The target is a peptidase M15 family protein from Cytophagales.

Target sequence: MKLTDNFFVSEVTCKCGCVLPDDIKANLKKVAKNLEVIRAEIGNKVLNINSGYRCLKHNTKVGGAKASKHMQGIATDIRCKTITPIELAKIIERLMDAGKISKGGIGVYKTFVHYDIRGYKVKF

Starting binder sequence: MNITIELKRVGENFNVTVDVDGVVYDLIAIRRGDRYPLTYTRKISKEVLAKVEAFDFQEIFRYQQ

Modelled complex:
Amino acid sequence: MKLTDNFFVSEVTCKCGCVLPDDIKANLKKVAKNLEVIRAEIGNKVLNINSGYRCLKHNTKVGGAKASKHMQGIATDIRCKTITPIELAKIIERLMDAGKISKGGIGVYKTFVHYDIRGYKVKF
Amino acid sequence: MNITIELKRVGENFNVTVDVDGVVYDLIAIRRGDRYPLTYTRKISKEVLAKVEAFDFQEIFRYQQ
């Protein structure tokens, strides 16, 4: 089942297998629309989603913050095999500064980038 | 209102830079066990401070190790 042209619900559901609430699914569709723009910017390379929605139980199990943007369904952890997390984050920041994707958080980690649509720019 | 927040890890602490419509505020989140009290000298609005206080610095530190 597709959220958008290149992203499926199965890629963004909670890893515990719990039901995806309708309001969270609507949020994830908004995120996926932004991921489509990012994907196009990198030449339509595969953009892998390590984590999307996290329910409270799963978020607690993995040590996630109580106010995690993943629990709101507005965040994804993403990677591309041929682009480093640092370079991917620079691309995301450029698109955000240009107004081509929604403002939110950009977190650079060793193997992935956190992107969310919280409404204002944050880098970490 | 245009707000940009940047966190940079420095050892176990975080330097936090907030830009509000071109006005820059510098804060330090200092690690004290499981908490990160904020230190700053320039007066900061409650709205801006609340956005900085919402970060889970322990989580960010853990994932960036």

All structures and binding effects described here are computed estimates that await experimental confirmation.

## Variant 1: Glu6

Arginine is introduced in place of Glu6, a residue in the binder's first strand that packs against target Lys123 and forms a salt bridge with it. The predicted verdict is strongly detrimental, and the starting design remains the incumbent. No reliable binding mode emerges. Reversing the charge probably turns an attraction to Lys123 into a repulsion.

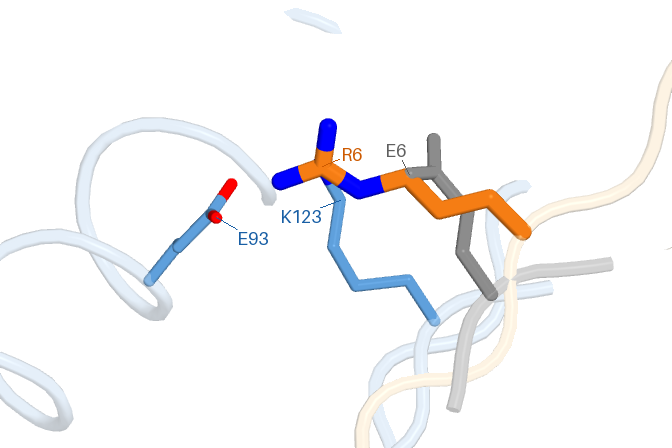
Arginine in place of Glu6, overlaid on the earlier pose near target Glu93 and Lys123, with the old side chain gray, the new one orange and target residues blue. Each close-up shows one of several predicted models, with close polar atoms joined by dashes; the text follows the consensus of the predictions, so the two can differ.

## Variant 2: Tyr63

Lysine is tried in place of Tyr63, which lies in the binder's second helix, packs against target Tyr109 and hydrogen-bonds to the backbone of target Val62. In the prediction this looks like an improvement, and it becomes the incumbent. Lysine keeps the Tyr109 contact, plausibly through the hydrocarbon part of its side chain. However, it gives up the Val62 bond and sits near the like charge of target Arg54, while binder Gln64 loses its hydrogen bond to the backbone of target Val108. These contacts do not explain the gain.

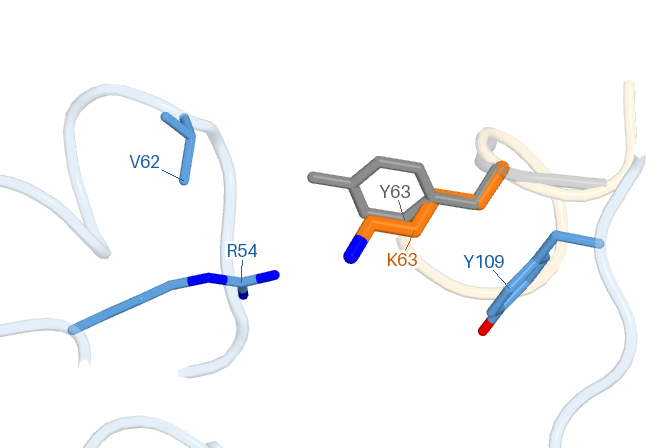
Lysine in place of Tyr63, with target Arg54, Val62 and Tyr109.

## Variant 3: Phe55

This variant carries valine in place of Phe55, a binder loop residue resting against target Val122. The replacement is predicted to impair binding severely and is dropped. Valine only grazes target Arg118 and Val122, and the binder shifts. Its Met1 and Ile3 now make backbone hydrogen bonds to target Lys121, displacing Ile5, and Thr4 and Glu6 lose their packing. The smaller side chain may leave this incumbent less firmly seated, letting its strand slip.

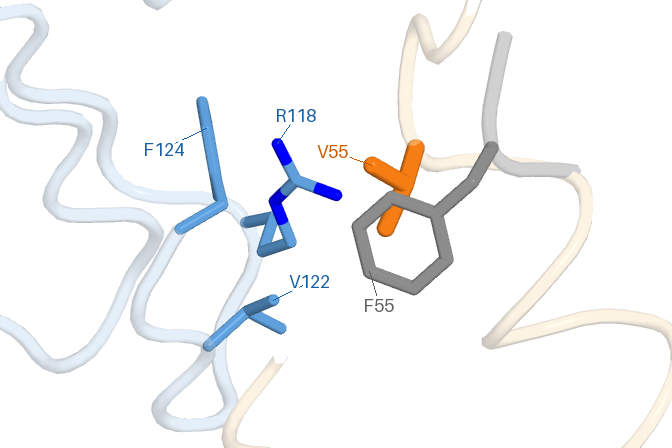
Valine in place of Phe55, with target Arg118, Val122 and Phe124.

## Variant 4: Phe55

Isoleucine in place of Phe55 puts a somewhat larger branched side chain at the same contact with target Val122. The computed verdict is strongly unfavorable, so phenylalanine stays. Isoleucine does pack against Val122, but the binder slips much as before, with Met1 and Ile3 pairing with target Lys121 and Ile3 reaching Val122. In this background, preserving the local hydrophobic contact seems insufficient to hold the strand in register.

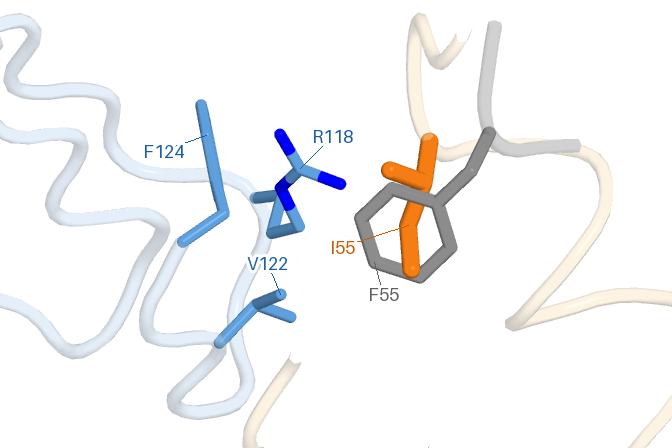
Isoleucine in place of Phe55, with target Arg118, Val122 and Phe124.

## Variant 5: Asp56

Glutamate is introduced in place of Asp56, a binder loop residue that packs against target Ala65. As modelled, this looks like a large step backward, and it is not kept. The binder has no dependable placement on the target. Since the charge is conserved, the extra methylene group may be the difficulty, moving the carboxylate away from a position that suits the loop.

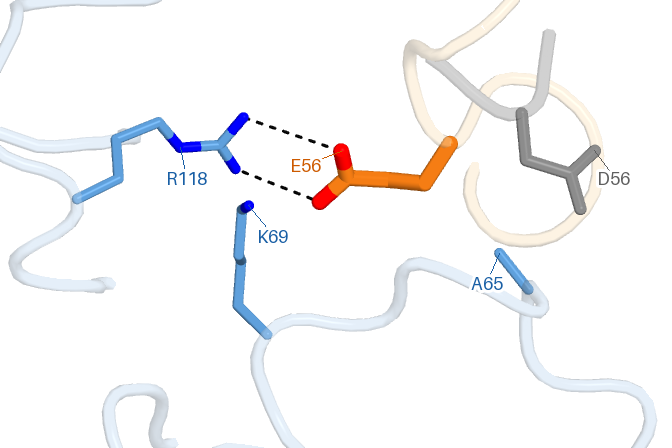
Glutamate in place of Asp56, with target Ala65, Lys69 and Arg118.

## Variant 6: Lys63

The binder receives aspartate in place of Lys63, which packs against target Tyr109 close to target Arg54. The replacement is expected to weaken binding greatly, and lysine is retained. Aspartate still touches Tyr109, and binder Asn2 gains a hydrogen bond to target Lys103, but no salt bridge to Arg54 forms. Removing an apparent repulsion is therefore not enough. The site may prefer lysine's length or positive charge despite the neighboring arginine.

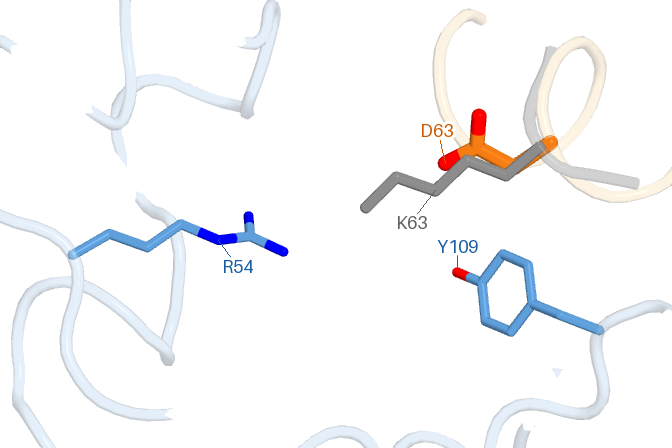
Aspartate in place of Lys63, with target Arg54 and Tyr109.

## Variant 7: Asp56

Methionine in place of Asp56 offers a flexible, nonpolar side chain where the binder loop meets target Ala65. The predicted effect is highly detrimental, leaving the incumbent unchanged. The complex cannot be modelled with confidence. Although alanine is a nonpolar partner, both longer replacements fare poorly, suggesting that aspartate's compact geometry matters more than added hydrophobic surface.

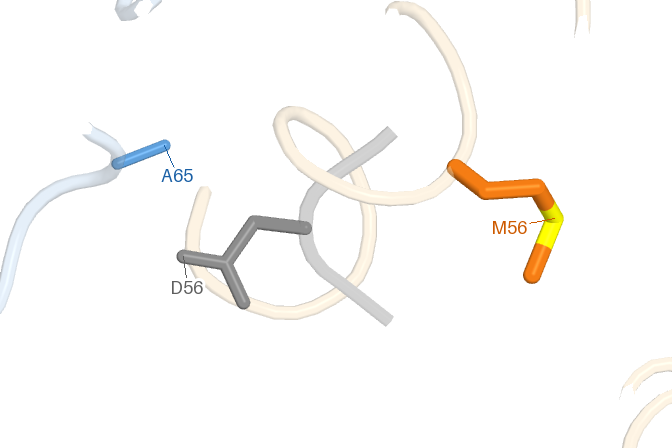
Methionine in place of Asp56, overlaid on the earlier pose beside target Ala65.

## Variant 8: Lys63

Glutamate is tried in place of Lys63, the binder residue lying against target Tyr109 and near Arg54. This looks like a major setback in the prediction and is discarded. The binder shifts, and Glu63 leaves Tyr109 to pack against target Ala67 and Lys69 and form salt bridges with Lys69 and Arg118. Other contacts appear, including one between binder Glu59 and Lys69. Meanwhile, binder Ile3, Glu6 and Leu7 lose interactions with target Tyr120, Lys123 and Phe124, respectively. The new ion pairs apparently cannot compensate for the disturbed strand.

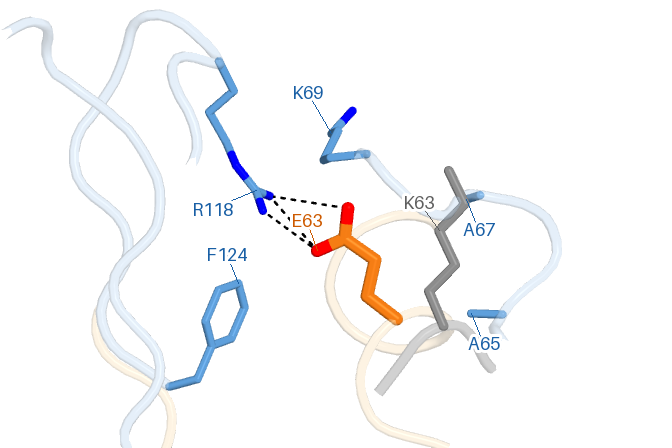
Glutamate in place of Lys63, with the old binder overlaid on the new pose near target Ala67, Lys69 and Arg118.

## Variant 9: Arg62

This variant has lysine in place of Arg62, a residue in the binder's second helix that only brushes target Val62 and Gly63. The replacement is predicted to impair binding sharply, so arginine stays. No credible docked arrangement is found. Lysine conserves the charge, and the sparse original contacts do not account for so large an effect.

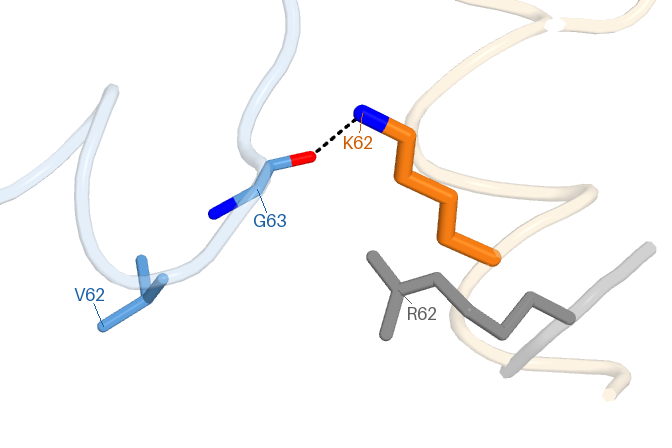
Lysine in place of Arg62, with target Val62 and Gly63.

## Variant 10: Glu59

Lysine is introduced in place of Glu59, which sits in the binder's second helix in light contact with target Arg54, Gly63, Gly64 and Ala65. The computed verdict is strongly detrimental, and glutamate is kept. The variant has no well-defined pose. A likely cause is an additional positive charge near target Arg54, in a region that already holds binder Lys63.

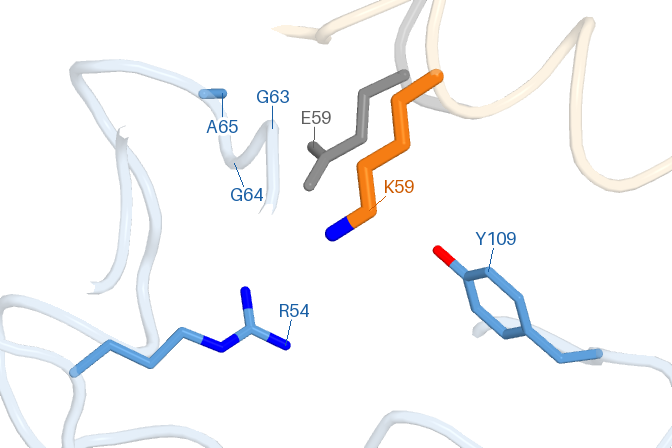
Lysine in place of Glu59, with target Arg54, Gly63, Gly64, Ala65 and Tyr109.

## Variant 11: Ile3

The binder's first strand receives leucine in place of Ile3, which packs against target Tyr120. As modelled, this looks like a step forward, and the new incumbent carries both Leu3 and Lys63. Leucine maintains the Tyr120 packing and adds a backbone-to-backbone hydrogen bond with target Lys121. Moving the side-chain branch one carbon outward may let the main chain approach more closely and extend the strand pairing.

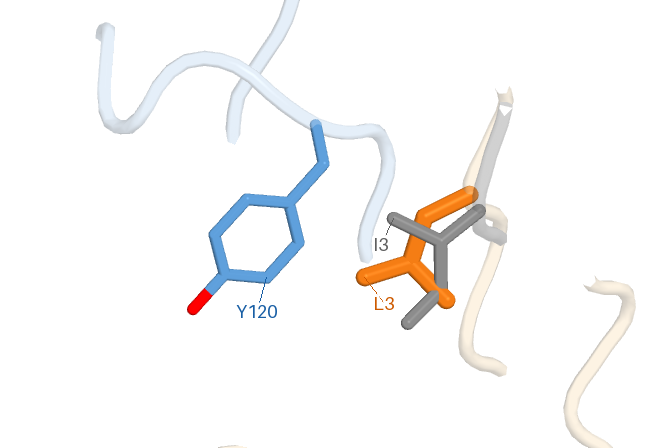
Leucine in place of Ile3, with target Tyr120.

## Variant 12: Thr4

Phenylalanine is tried in place of Thr4, a binder strand residue that packs against target Lys121. The replacement is expected to reduce binding substantially and is not carried forward. The model yields no trustworthy complex. Threonine is small and favors extended strands, whereas an aromatic ring may crowd the lysine and interfere with the adjacent backbone pairing.

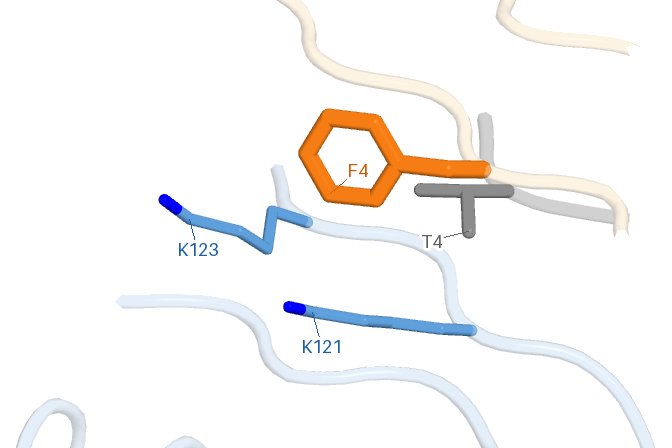
Phenylalanine in place of Thr4, with target Lys121 and Lys123.

## Variant 13: Lys51

This variant carries isoleucine in place of Lys51, which lies in the binder's first helix and packs against target Tyr120. The predicted verdict is very unfavorable, and the incumbent stands. The binder's position on the target becomes uncertain. Lysine can lay a long, flexible chain along an aromatic ring while keeping its charge solvated, an arrangement that the shorter, branched isoleucine probably cannot reproduce.

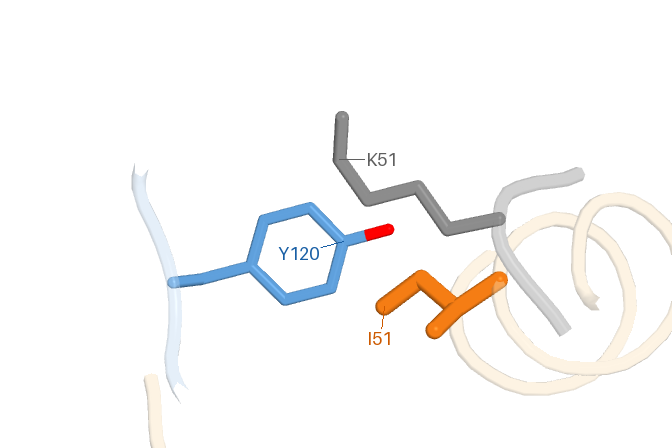
Isoleucine in place of Lys51, with target Tyr120.

## Variant 14: Phe55

Isoleucine in place of Phe55 is revisited in the current incumbent, where the binder's phenylalanine packs against target Val122 and Phe124. Here the replacement looks like an improvement in the prediction, and it joins Leu3 and Lys63 in the incumbent. Isoleucine keeps only the Val122 contact, and binder Arg62 loses a hydrogen bond to the backbone of target Gly63. Two salt bridges appear, however, linking binder Glu59 to target Arg54 and binder Lys63 to target Asp77.

This design differs from variant 4 only by Leu3, so the effect at position 55 depends on position 3. Leucine plausibly secures the strand, allowing the smaller residue to let the second helix settle without a slip in register.

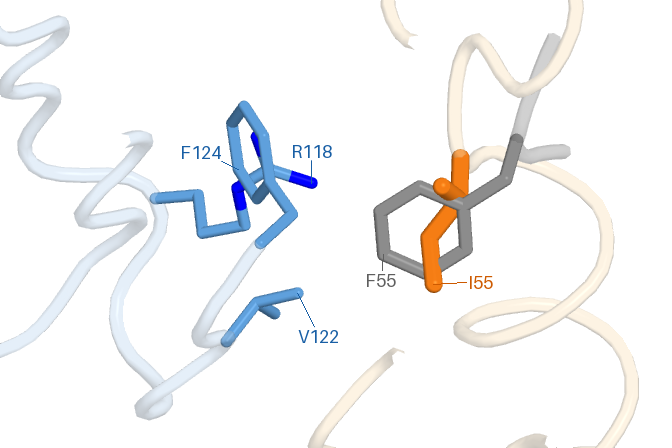
Isoleucine in place of Phe55 in the Leu3 background, with target Arg118, Val122 and Phe124.

## Variant 15: Asp56

Threonine is introduced in place of Asp56, the binder loop's contact with target Ala65. The replacement is predicted to impair binding severely, so aspartate remains. The binder adopts a different pose in which Thr56 has no persistent target contact. Small size alone is evidently insufficient. Together with the glutamate and methionine results, this suggests a need for a short side chain ending in a carboxylate, perhaps to shape the loop.

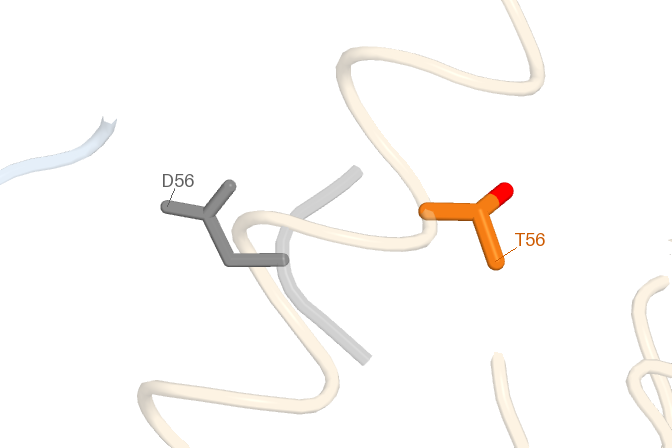
Threonine in place of Asp56, with the old binder overlaid on the new pose and no target residue near enough to be drawn.

## Variant 16: Arg62

The binder receives phenylalanine in place of Arg62, which now only grazes target Gly63. The computed verdict is inconsequential, and the incumbent keeps arginine. Phenylalanine makes no lasting contact with the target, consistent with a peripheral position in this design. The poor result with lysine came in an earlier background, and the contacts do not explain the difference.

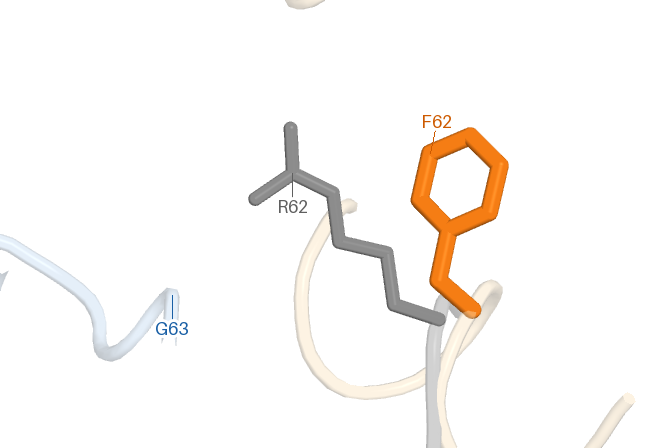
Phenylalanine in place of Arg62, with target Gly63.

## Variant 17: Ile5

Aspartate is tried in place of Ile5, a binder strand residue that packs against target Tyr120 and Val122 and makes backbone hydrogen bonds with Lys121 and Lys123. In the prediction this looks like a large step backward, and isoleucine is retained. No convincing bound structure results. Aspartate is a poor strand former and would put a charge against a hydrophobic surface, probably undermining both the packing and the pairing.

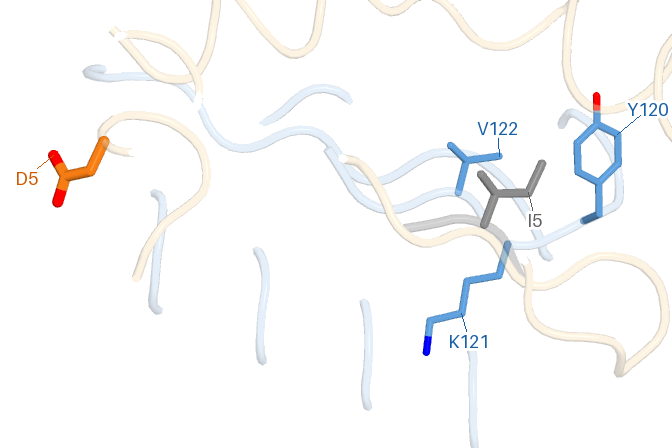
Aspartate in place of Ile5, overlaid on the earlier pose near target Tyr120, Lys121 and Val122.

## Final design and the target's preferences

The best design is variant 14, with leucine in place of Ile3, isoleucine in place of Phe55 and lysine in place of Tyr63. It is predicted to bind far better than the starting design, and its interface is modelled with confidence.

Final binder sequence: MNLTIELKRVGENFNVTVDVDGVVYDLIAIRRGDRYPLTYTRKISKEVLAKVEAIDFQEIFRKQQ

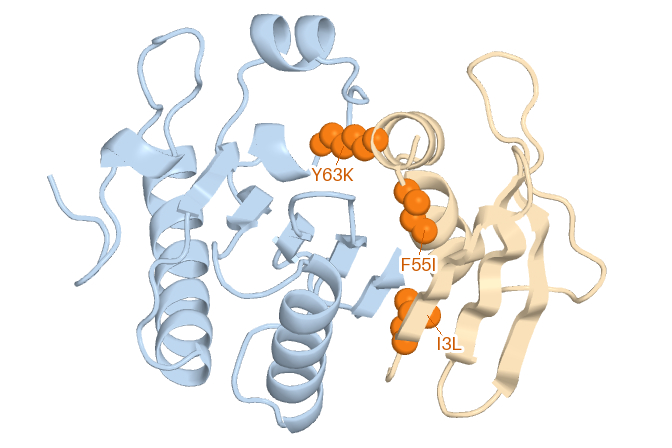
The final complex, with the target pale blue, the binder pale orange and the side chains that differ from the start as orange spheres.

The predictions favor a binder strand that pairs with the target's C-terminal strand, using the backbones of binder positions 3, 5 and 7 to bond with target Lys121 and Lys123. Hydrophobic side chains at these positions, Leu3, Ile5 and Leu7, cover target Tyr120, Val122 and Phe124. Binder Lys51, Ile55 and Ile60 add packing against the same three residues, with isoleucine at 55 favored only alongside Leu3. A compact threonine suits position 4, and aspartate is preferred at 56, beside target Ala65.

In the binder's second helix, the predictions favor an acid at 59 facing target Arg54 and a lysine at 63 that rests on target Tyr109 and reaches Asp77. Binder Gln64 and Gln65 extend the interface to target Tyr109 and Lys110, while position 62 contributes little direct contact.

The replacements to avoid, on these predictions, are positive charge at binder positions 6 or 59, acids at 5 or 63, a bulky ring at 4, isoleucine at 51 and, in the backgrounds tested, valine at 55 or lysine at 62. New salt bridges appear worthwhile only when the strand pairing and its hydrophobic packing stay intact.